Designing a minibinder against the universal stress protein UspA-like protein from Halobacteria

Target sequence: MYDEILVPTDGSEAVETAIEHAFDLAATYDATVHALYVVDDTYGGAGLMGVDAQDTVSELRTMGEEAVDTIATRGEDRGLTVETAVNEGLPHEGILDYADDNGIDLLVMSSRGRSGVSRFVFGSVTERVVRLSDRPVLVVSRDVTDE

Starting binder sequence: RRLSAIEQAQLLIEQFRFGRDHPERRAGVRIHISIKDPSLIEALAKVFGDSEDGRYSFDFDDGEIDYDEFIEKLEEVVRQQ

Backbone model:
């Protein structure tokens, strides 16, 4: 029986299929949806120096807050309970730590289904979460007809 | 907190129950779990075949899954713990 379902988001359209599937599951099991955005604070390492790196992280945090709030509004409009969180750190570690700390029963994540785009949130992040999670990770494929 | 081998098996049983009971929600869905307990890995290999470093993946869109059989086999594994 699922009580707590985690949907990590990077704010991109690629996560939409995972969000909708998580909402369907939550409605079926009367579960709480957790929308989590992890601000990757390592972006300031390569090619950025000092204050510019901090401005980038702050902007990403604001975007993450907007992304999870939008998901919460959508879920609540459907009668679901949605909790939101924005953390900073390595995305896969932030996701796994959140799952452990909040008793997550199921992670729902998106797969691009393609190898050509390397992004920390749904490319390498999904692979690392899948590899390391001791909780089930439900990976929902997006139908990408142009690939 | 880290899940025990029994807790991992129980969550996996719930996933196969969901796939059994909701065939209309199988499309585009793949389930992944990483298992490190050697005893559970050995037991699951008898049901699902060999894993890649304790990593299991099940494509619910694959017509080869016998959901009732997989649930029964997993329940037997849990009982033997």
């Amino acid at each position: 029986m699922y009580d707590e379902i985690l949907v990590p988001t990077d704010g991109s359209e690629a996560v939409e299929t995972a969000i909708e599937h998580a909402f369907d599951l939550a409605a079926t099991y009367d579960a709480t949806v957790h929308a989590l955005y992890v601000v990757d604070d390592t972006y300031g390492g390569a090619g950025l120096m000092g204050v510019d790196a901090q401005d980038t992280v702050s902007e990403l945090r604001t975007m993450g807050e907007e992304a999870v709030d939008t998901i919460a509004t959508r879920g609540e409009d459907r009668g679901l309970t949605v909790e939101t969180a924005v953390n900073e750190g390595l995305p896969h570690e932030g996701i796994l730590d959140y799952a452990d700390d909040n008793g997550i029963d199921l992670l729902v994540m998106s797969s691009r289904g393609r190898s050509g785009v390397s992004r920390f949130v749904f490319g390498s992040v999904t692979e690392r979460v899948v590899r390391l999670s001791d909780r089930p990770v439900l990976v929902v494929s997006r139908d990408v007809t142009d690939e | 907190r880290r899940l025990s081998a029994i807790e991992q098996a129980q969550l996996l049983i719930e996933q196969f129950r969901f796939g059994r009971d909701h065939p209309e929600r199988r499309a585009g869905v793949r389930i992944h779990i990483s298992i490190k307990d050697p005893s559970l890995i050995e037991a699951l290999a008898k049901v699902f075949g060999d894993s890649e470093d304790g990593r299991y993946s099940f494509d619910f869109d694959d017509g080869e899954i016998d959901y009732d059989e997989f649930i029964e086999k997993l329940e037997e594994v849990v009982r033997q713990q």

However plausible they seem, the structures and binding effects described here are computed predictions, not measurements.

1. What happens with the replacement F18->M, where F18 in the binder's first helix rests against target L25, T28 and Y29? Predicted binding is weaker, so the starting binder remains the working design. Methionine meets target D24 and L25 in a different pose, suggesting that a broad ring suits this helical surface better than a flexible chain.

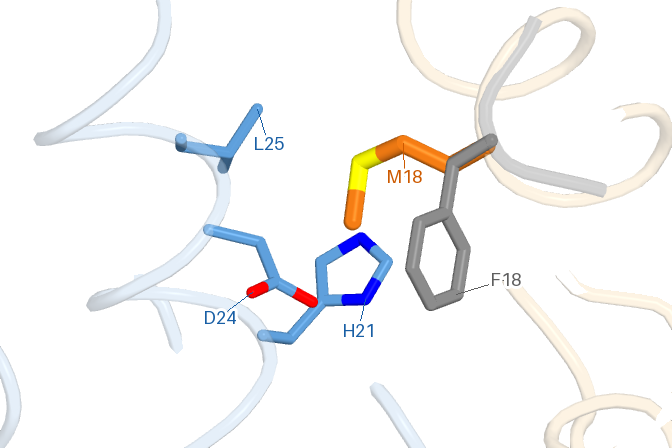
F18->M is shown with the old binder overlaid on the new pose, the old side chain gray, the new one orange, and target H21, D24 and L25 blue. The close-ups each come from a single predicted structure, whose polar contacts are dashed; a bond that most other predictions lack is treated as absent in the text.

2. Binder E14 touches target M1 and Y2 and hydrogen-bonds to the M1 backbone, while binder R55 lies near the like-charged target R131. What does E14->M/R55->W do? It is predicted to be neutral and is not kept. In a shifted pose, M14 contacts target Y2, L25 and Y29, and W55 reaches target F122, V130 and V139. The added nonpolar contact may offset lost hydrogen bonds.

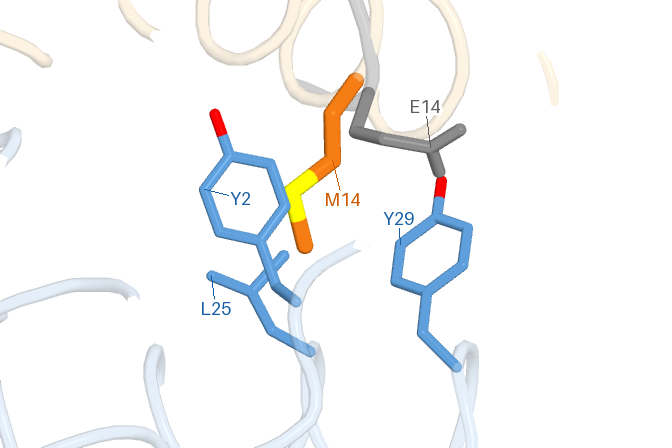
E14->M is overlaid on the new pose beside target Y2, L25 and Y29.

3. How does E14->V/I33->Y fare, changing the same helix position and a strand residue that grazes target D134, R135 and P136? The calculation disfavors it. V14 touches target Y2 and Y29, and Y33 leans on target P136, perhaps too little to repay the lost hydrogen bonds to target M1 and D134.

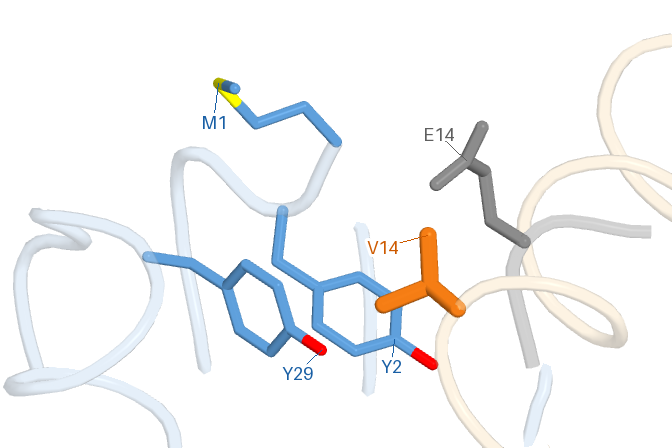
E14->V is shown with target M1, Y2 and Y29.

4. Binder loop residue L3 lies against target D134 and R135, with a backbone hydrogen bond to D134. What follows from L3->F/F18->L, which also changes the ring facing target L25, T28 and Y29? The pair is predicted to be deleterious. The pose shifts, F3 contacts target R135 and P136, and L18 retains only target L25. Leucine may cover too little of that patch, though either replacement could be responsible.

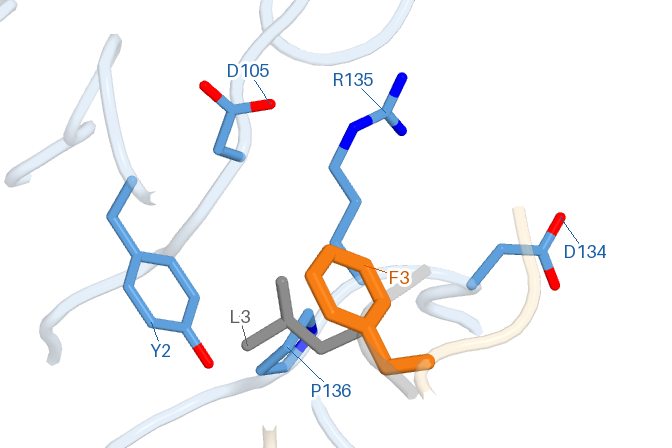
L3->F is overlaid on the new pose near target D134, R135 and P136.

5. Binder I6 has no steady target contact, whereas strand residue H32 touches target V130 and V139 and pairs with the V137 backbone. What comes of I6->V/H32->A? This variant is less likely to bind, by the model. A32 keeps the backbone pairing but no longer reaches target V139, a plausible cost of shortening the side chain.

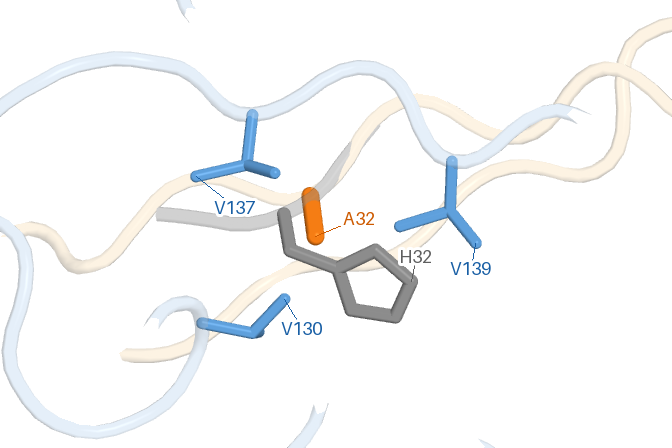
H32->A is shown with target V130, V137 and V139.

6. What about Q8->Y/G28->V, where binder Q8 and G28 hydrogen-bond to the backbones of target D134 and S141, respectively? Predicted binding weakens. Both bonds survive, Y8 adds contact with target P136, and V28 meets target T17 and R142. The pose shifts, however, so the extra bulk may be hard to accommodate.

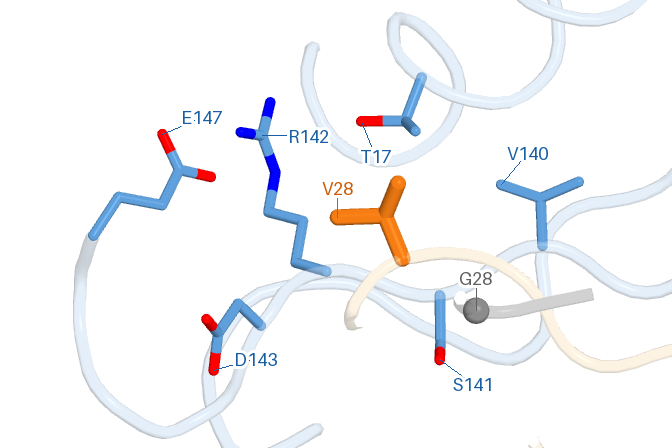
G28->V is shown with target T17, S141 and R142.

7. How does Q8->F/F18->I compare, changing the glutamine bonded to target D134 and the ring over target L25, T28 and Y29? It is predicted to be damaging. The binder adopts another pose, with F8 against target P136 and I18 lacking any steady partner. Branched isoleucine seems a poor substitute for the ring, although this round does not isolate it.

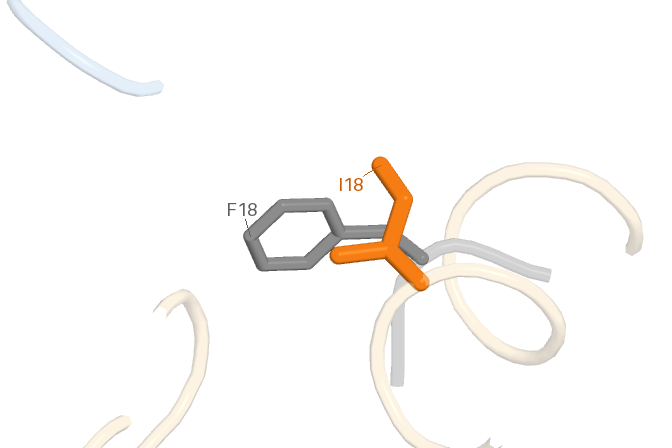
F18->I is shown with the old binder overlaid on the new pose.

8. Binder R1 makes backbone hydrogen bonds with target D100 and R135, and binder R30 pairs with the backbone of target V139. What does R1->Y/R30->L bring? It is disfavored by the calculation. In a shifted pose, Y1 only brushes target R135 and L30 contacts target F120. Losing the backbone bonds probably contributes.

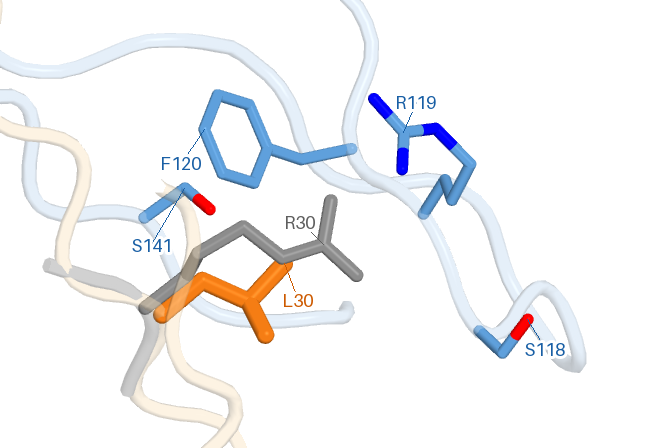
R30->L is overlaid on the new pose near target S118, R119, F120 and S141.

9. What is the effect of H32->E/I33->A, where the histidine lies on target V130 and V139 and the isoleucine skims target D134 to P136? The pair is predicted to be tolerated, without gain, and the working design stays unchanged. E32 preserves the histidine's contacts and adds target F122, while A33 has no steady contact. Reach may matter more than aromaticity at position 32.

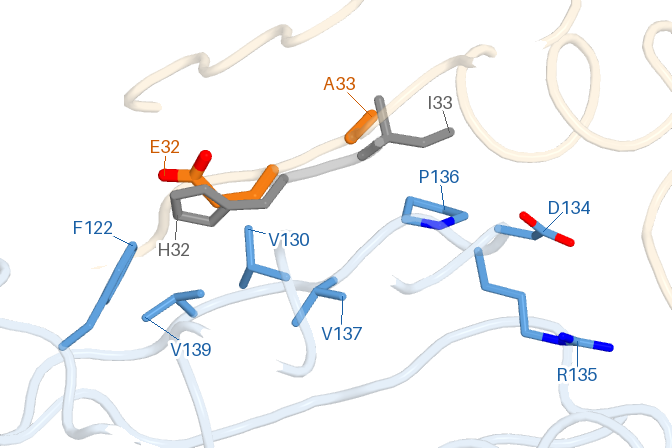
H32->E/I33->A is shown with target F122, V130, P136, V137 and V139.

10. Binder strand residue S34 pairs backbone to backbone with target S133. How does S34->N fare? Predicted binding is stronger, and N34 enters the working design. It hydrogen-bonds to the backbones of target V130, R131 and S133. The longer amide side chain probably suits the exposed backbone groups where this target helix ends.

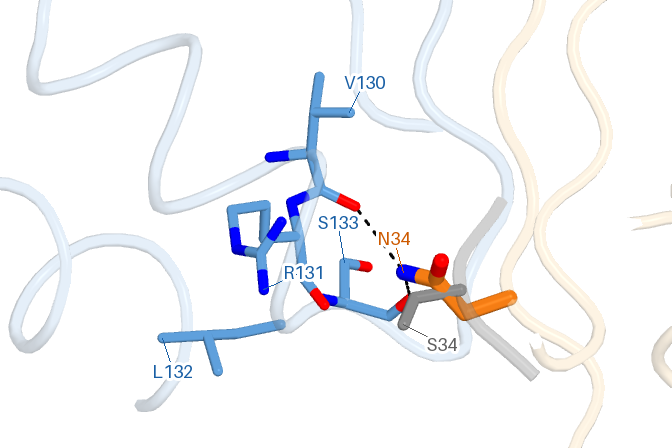
S34->N is shown with target V130, R131, L132 and S133.

11. Binder A27 lacks a steady partner, and binder V29 now rests on target L138 and V140. What does A27->K/V29->A do? It is predicted to be beneficial, and both replacements are carried forward. K27 touches target V144 and forms a salt bridge with E147, while A29 only grazes target H21, L138 and V139. Binder E14 also gains a hydrogen bond to target Y29. The charge pair, a closer fit around alanine, or both could be responsible.

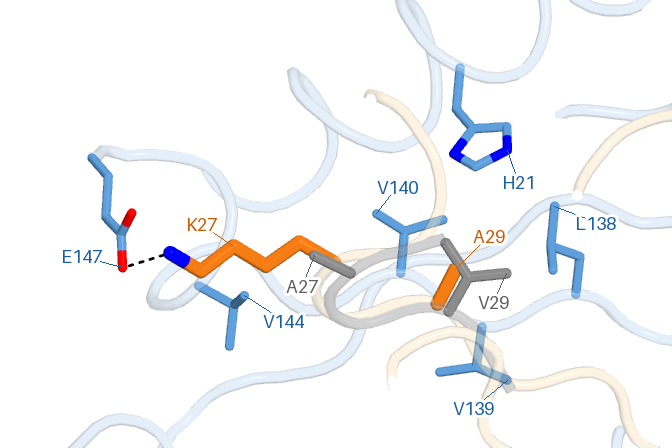
A27->K/V29->A is shown with target L138, V140, V144 and E147.

12. What follows from Q8->I/L11->Y, given that binder Q8 bonds to target D134 and binder L11 nestles among target Y2, D105 and P136? Predicted binding is far weaker. I8 has no steady contact, Y11 keeps only target Y2, and binder F18 loses target D24 and T28. Tyrosine may be too large to let the helix sit as before.

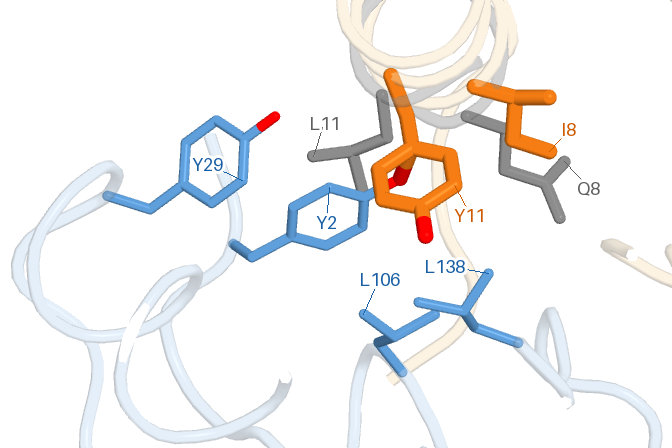
Q8->I/L11->Y is overlaid on the new pose near target Y2, Y29, L106 and L138.

13. Binder H32 now covers target F122, V130 and V139, and binder N34 bonds to the nearby target helix end. What happens with H32->K/N34->A? The variant is far less likely to bind, by the model. No reliable pose emerges, so contacts cannot explain the result. Removing the amide and putting a positive charge on a nonpolar patch near target R131 are both possible causes.

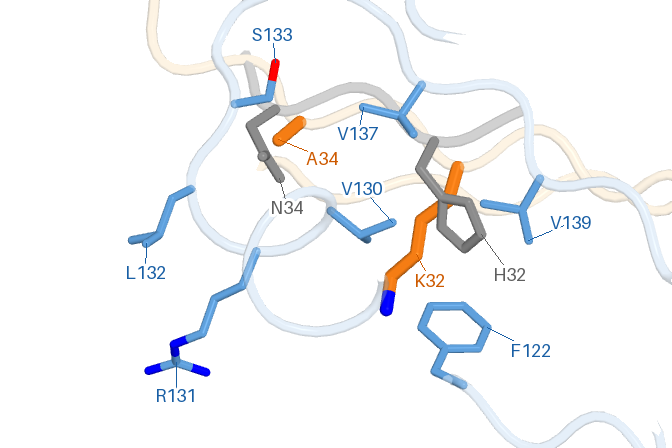
H32->K/N34->A is laid onto the earlier pose near target F122, V130, R131, S133 and V139.

14. How does A29->G turn out, removing a methyl group from a residue in light contact with target H21, L138 and V139? The calculation strongly disfavors it. G29 grazes target V139 and S141, a change too modest to explain the outcome. Glycine's flexibility may destabilize the binder strand.

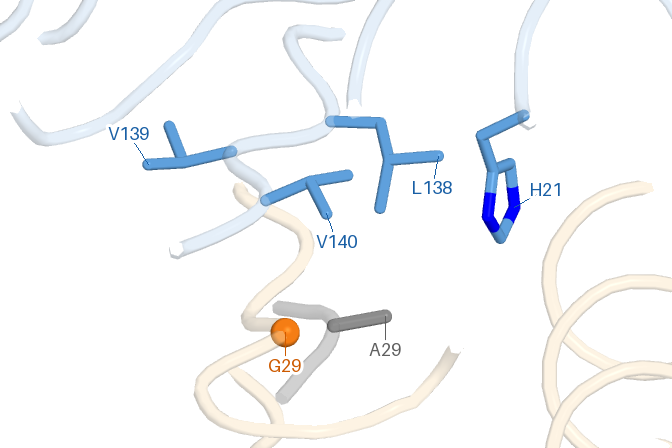
A29->G is shown with target H21, L138, V139 and V140.

15. What of F18->H/A29->W, which enlarges that alanine and changes the ring lying on target D24, L25, T28 and Y29? It is predicted to be highly damaging. H18 touches target L25 and hydrogen-bonds to Y29; W29 contacts target H21, L25 and L138 and bonds to H21. Binder L11 and E14 lose their hydrogen bonds to target Y2 and Y29, respectively. Crowding by tryptophan or the more polar ring at position 18 may unseat the helix.

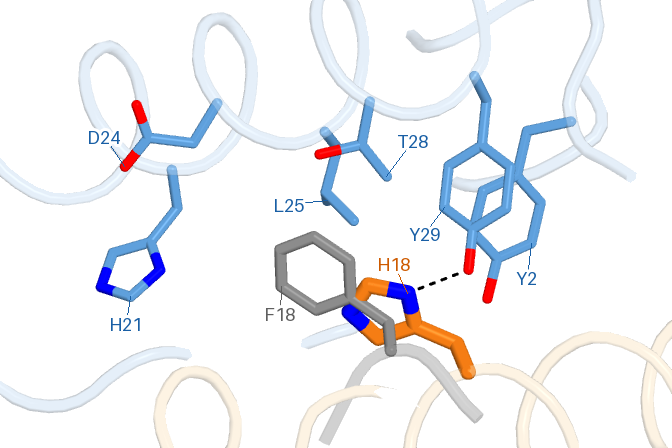
F18->H is shown with target D24, L25, T28 and Y29.

16. What does G28->S do in the binder loop that pairs with the backbone of target S141? Predicted binding is much weaker. The backbone bond persists, and the contacts offer no clear explanation. Taken with round 6, this suggests that the loop needs a conformation most accessible to glycine.

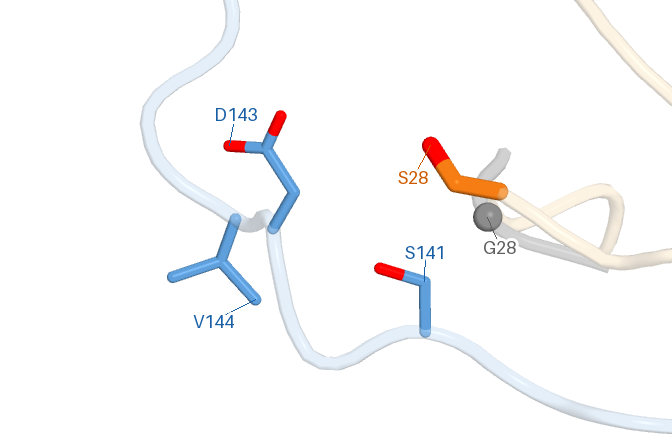
G28->S is shown with target S141, D143 and V144.

17. Binder helix residue G19 has no steady contact, while binder H32 lies over target F122, V130 and V139. How does G19->H/H32->Y fare? It is predicted to be advantageous, and both replacements are kept. H19 hydrogen-bonds to target H21 and touches L138, while Y32 retains the contacts of H32. The new contacts, a steadier helix without glycine, or the larger ring could each contribute.

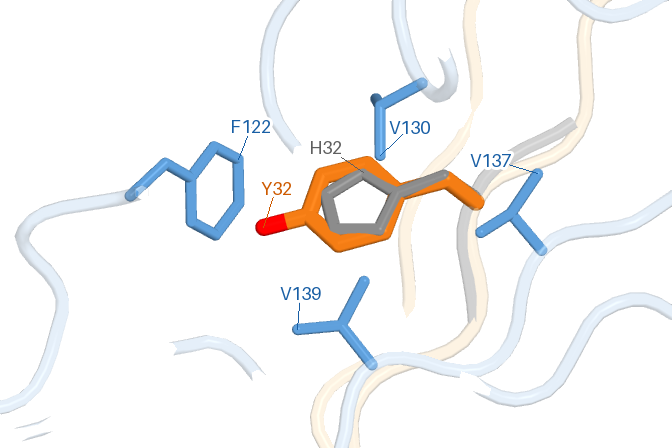
H32->Y is shown with target F122, V130, V137 and V139.

The best design overall carries G19->H/A27->K/V29->A/H32->Y/S34->N. Its interface is confidently modelled, and its predicted binding is far stronger than that of the starting binder.

Final binder sequence: RRLSAIEQAQLLIEQFRFHRDHPERRKGARIYINIKDPSLIEALAKVFGDSEDGRYSFDFDDGEIDYDEFIEKLEEVVRQQ

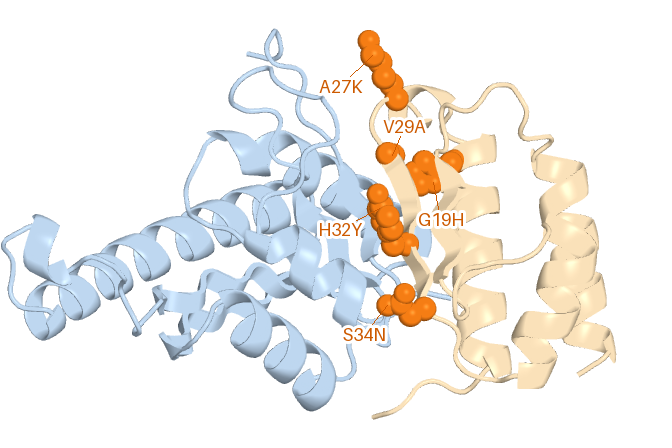
The final complex is shown with the target pale blue, the binder pale orange, and side chains that differ from the start as orange spheres.

The predictions favor a binder that pairs its backbone with target V137, V139 and S141 through positions 32, 30 and 28. Along this stretch they prefer glycine at 28, alanine at 29, a side chain at 32 that spans target F122, V130 and V139, such as tyrosine, and asparagine at 34 to bond to the target helix end. Only N34 shows its benefit in isolation. Binder K27 arrives in a favored pair, but its salt bridge is not among the final modelled contacts.

On the binder helix, the predictions favor leucine at 11 against target Y2 and P136, polar E14 and Q15 bonding to target Y29 and Y2, phenylalanine at 18 across target L25, T28 and Y29, and histidine at 19 beside target H21. They argue against serine at binder position 28 and glycine at 29 and, less certainly because those replacements come in pairs, against replacing binder Q8 or F18, enlarging positions 11 or 29, or trimming 32 or 34 to alanine.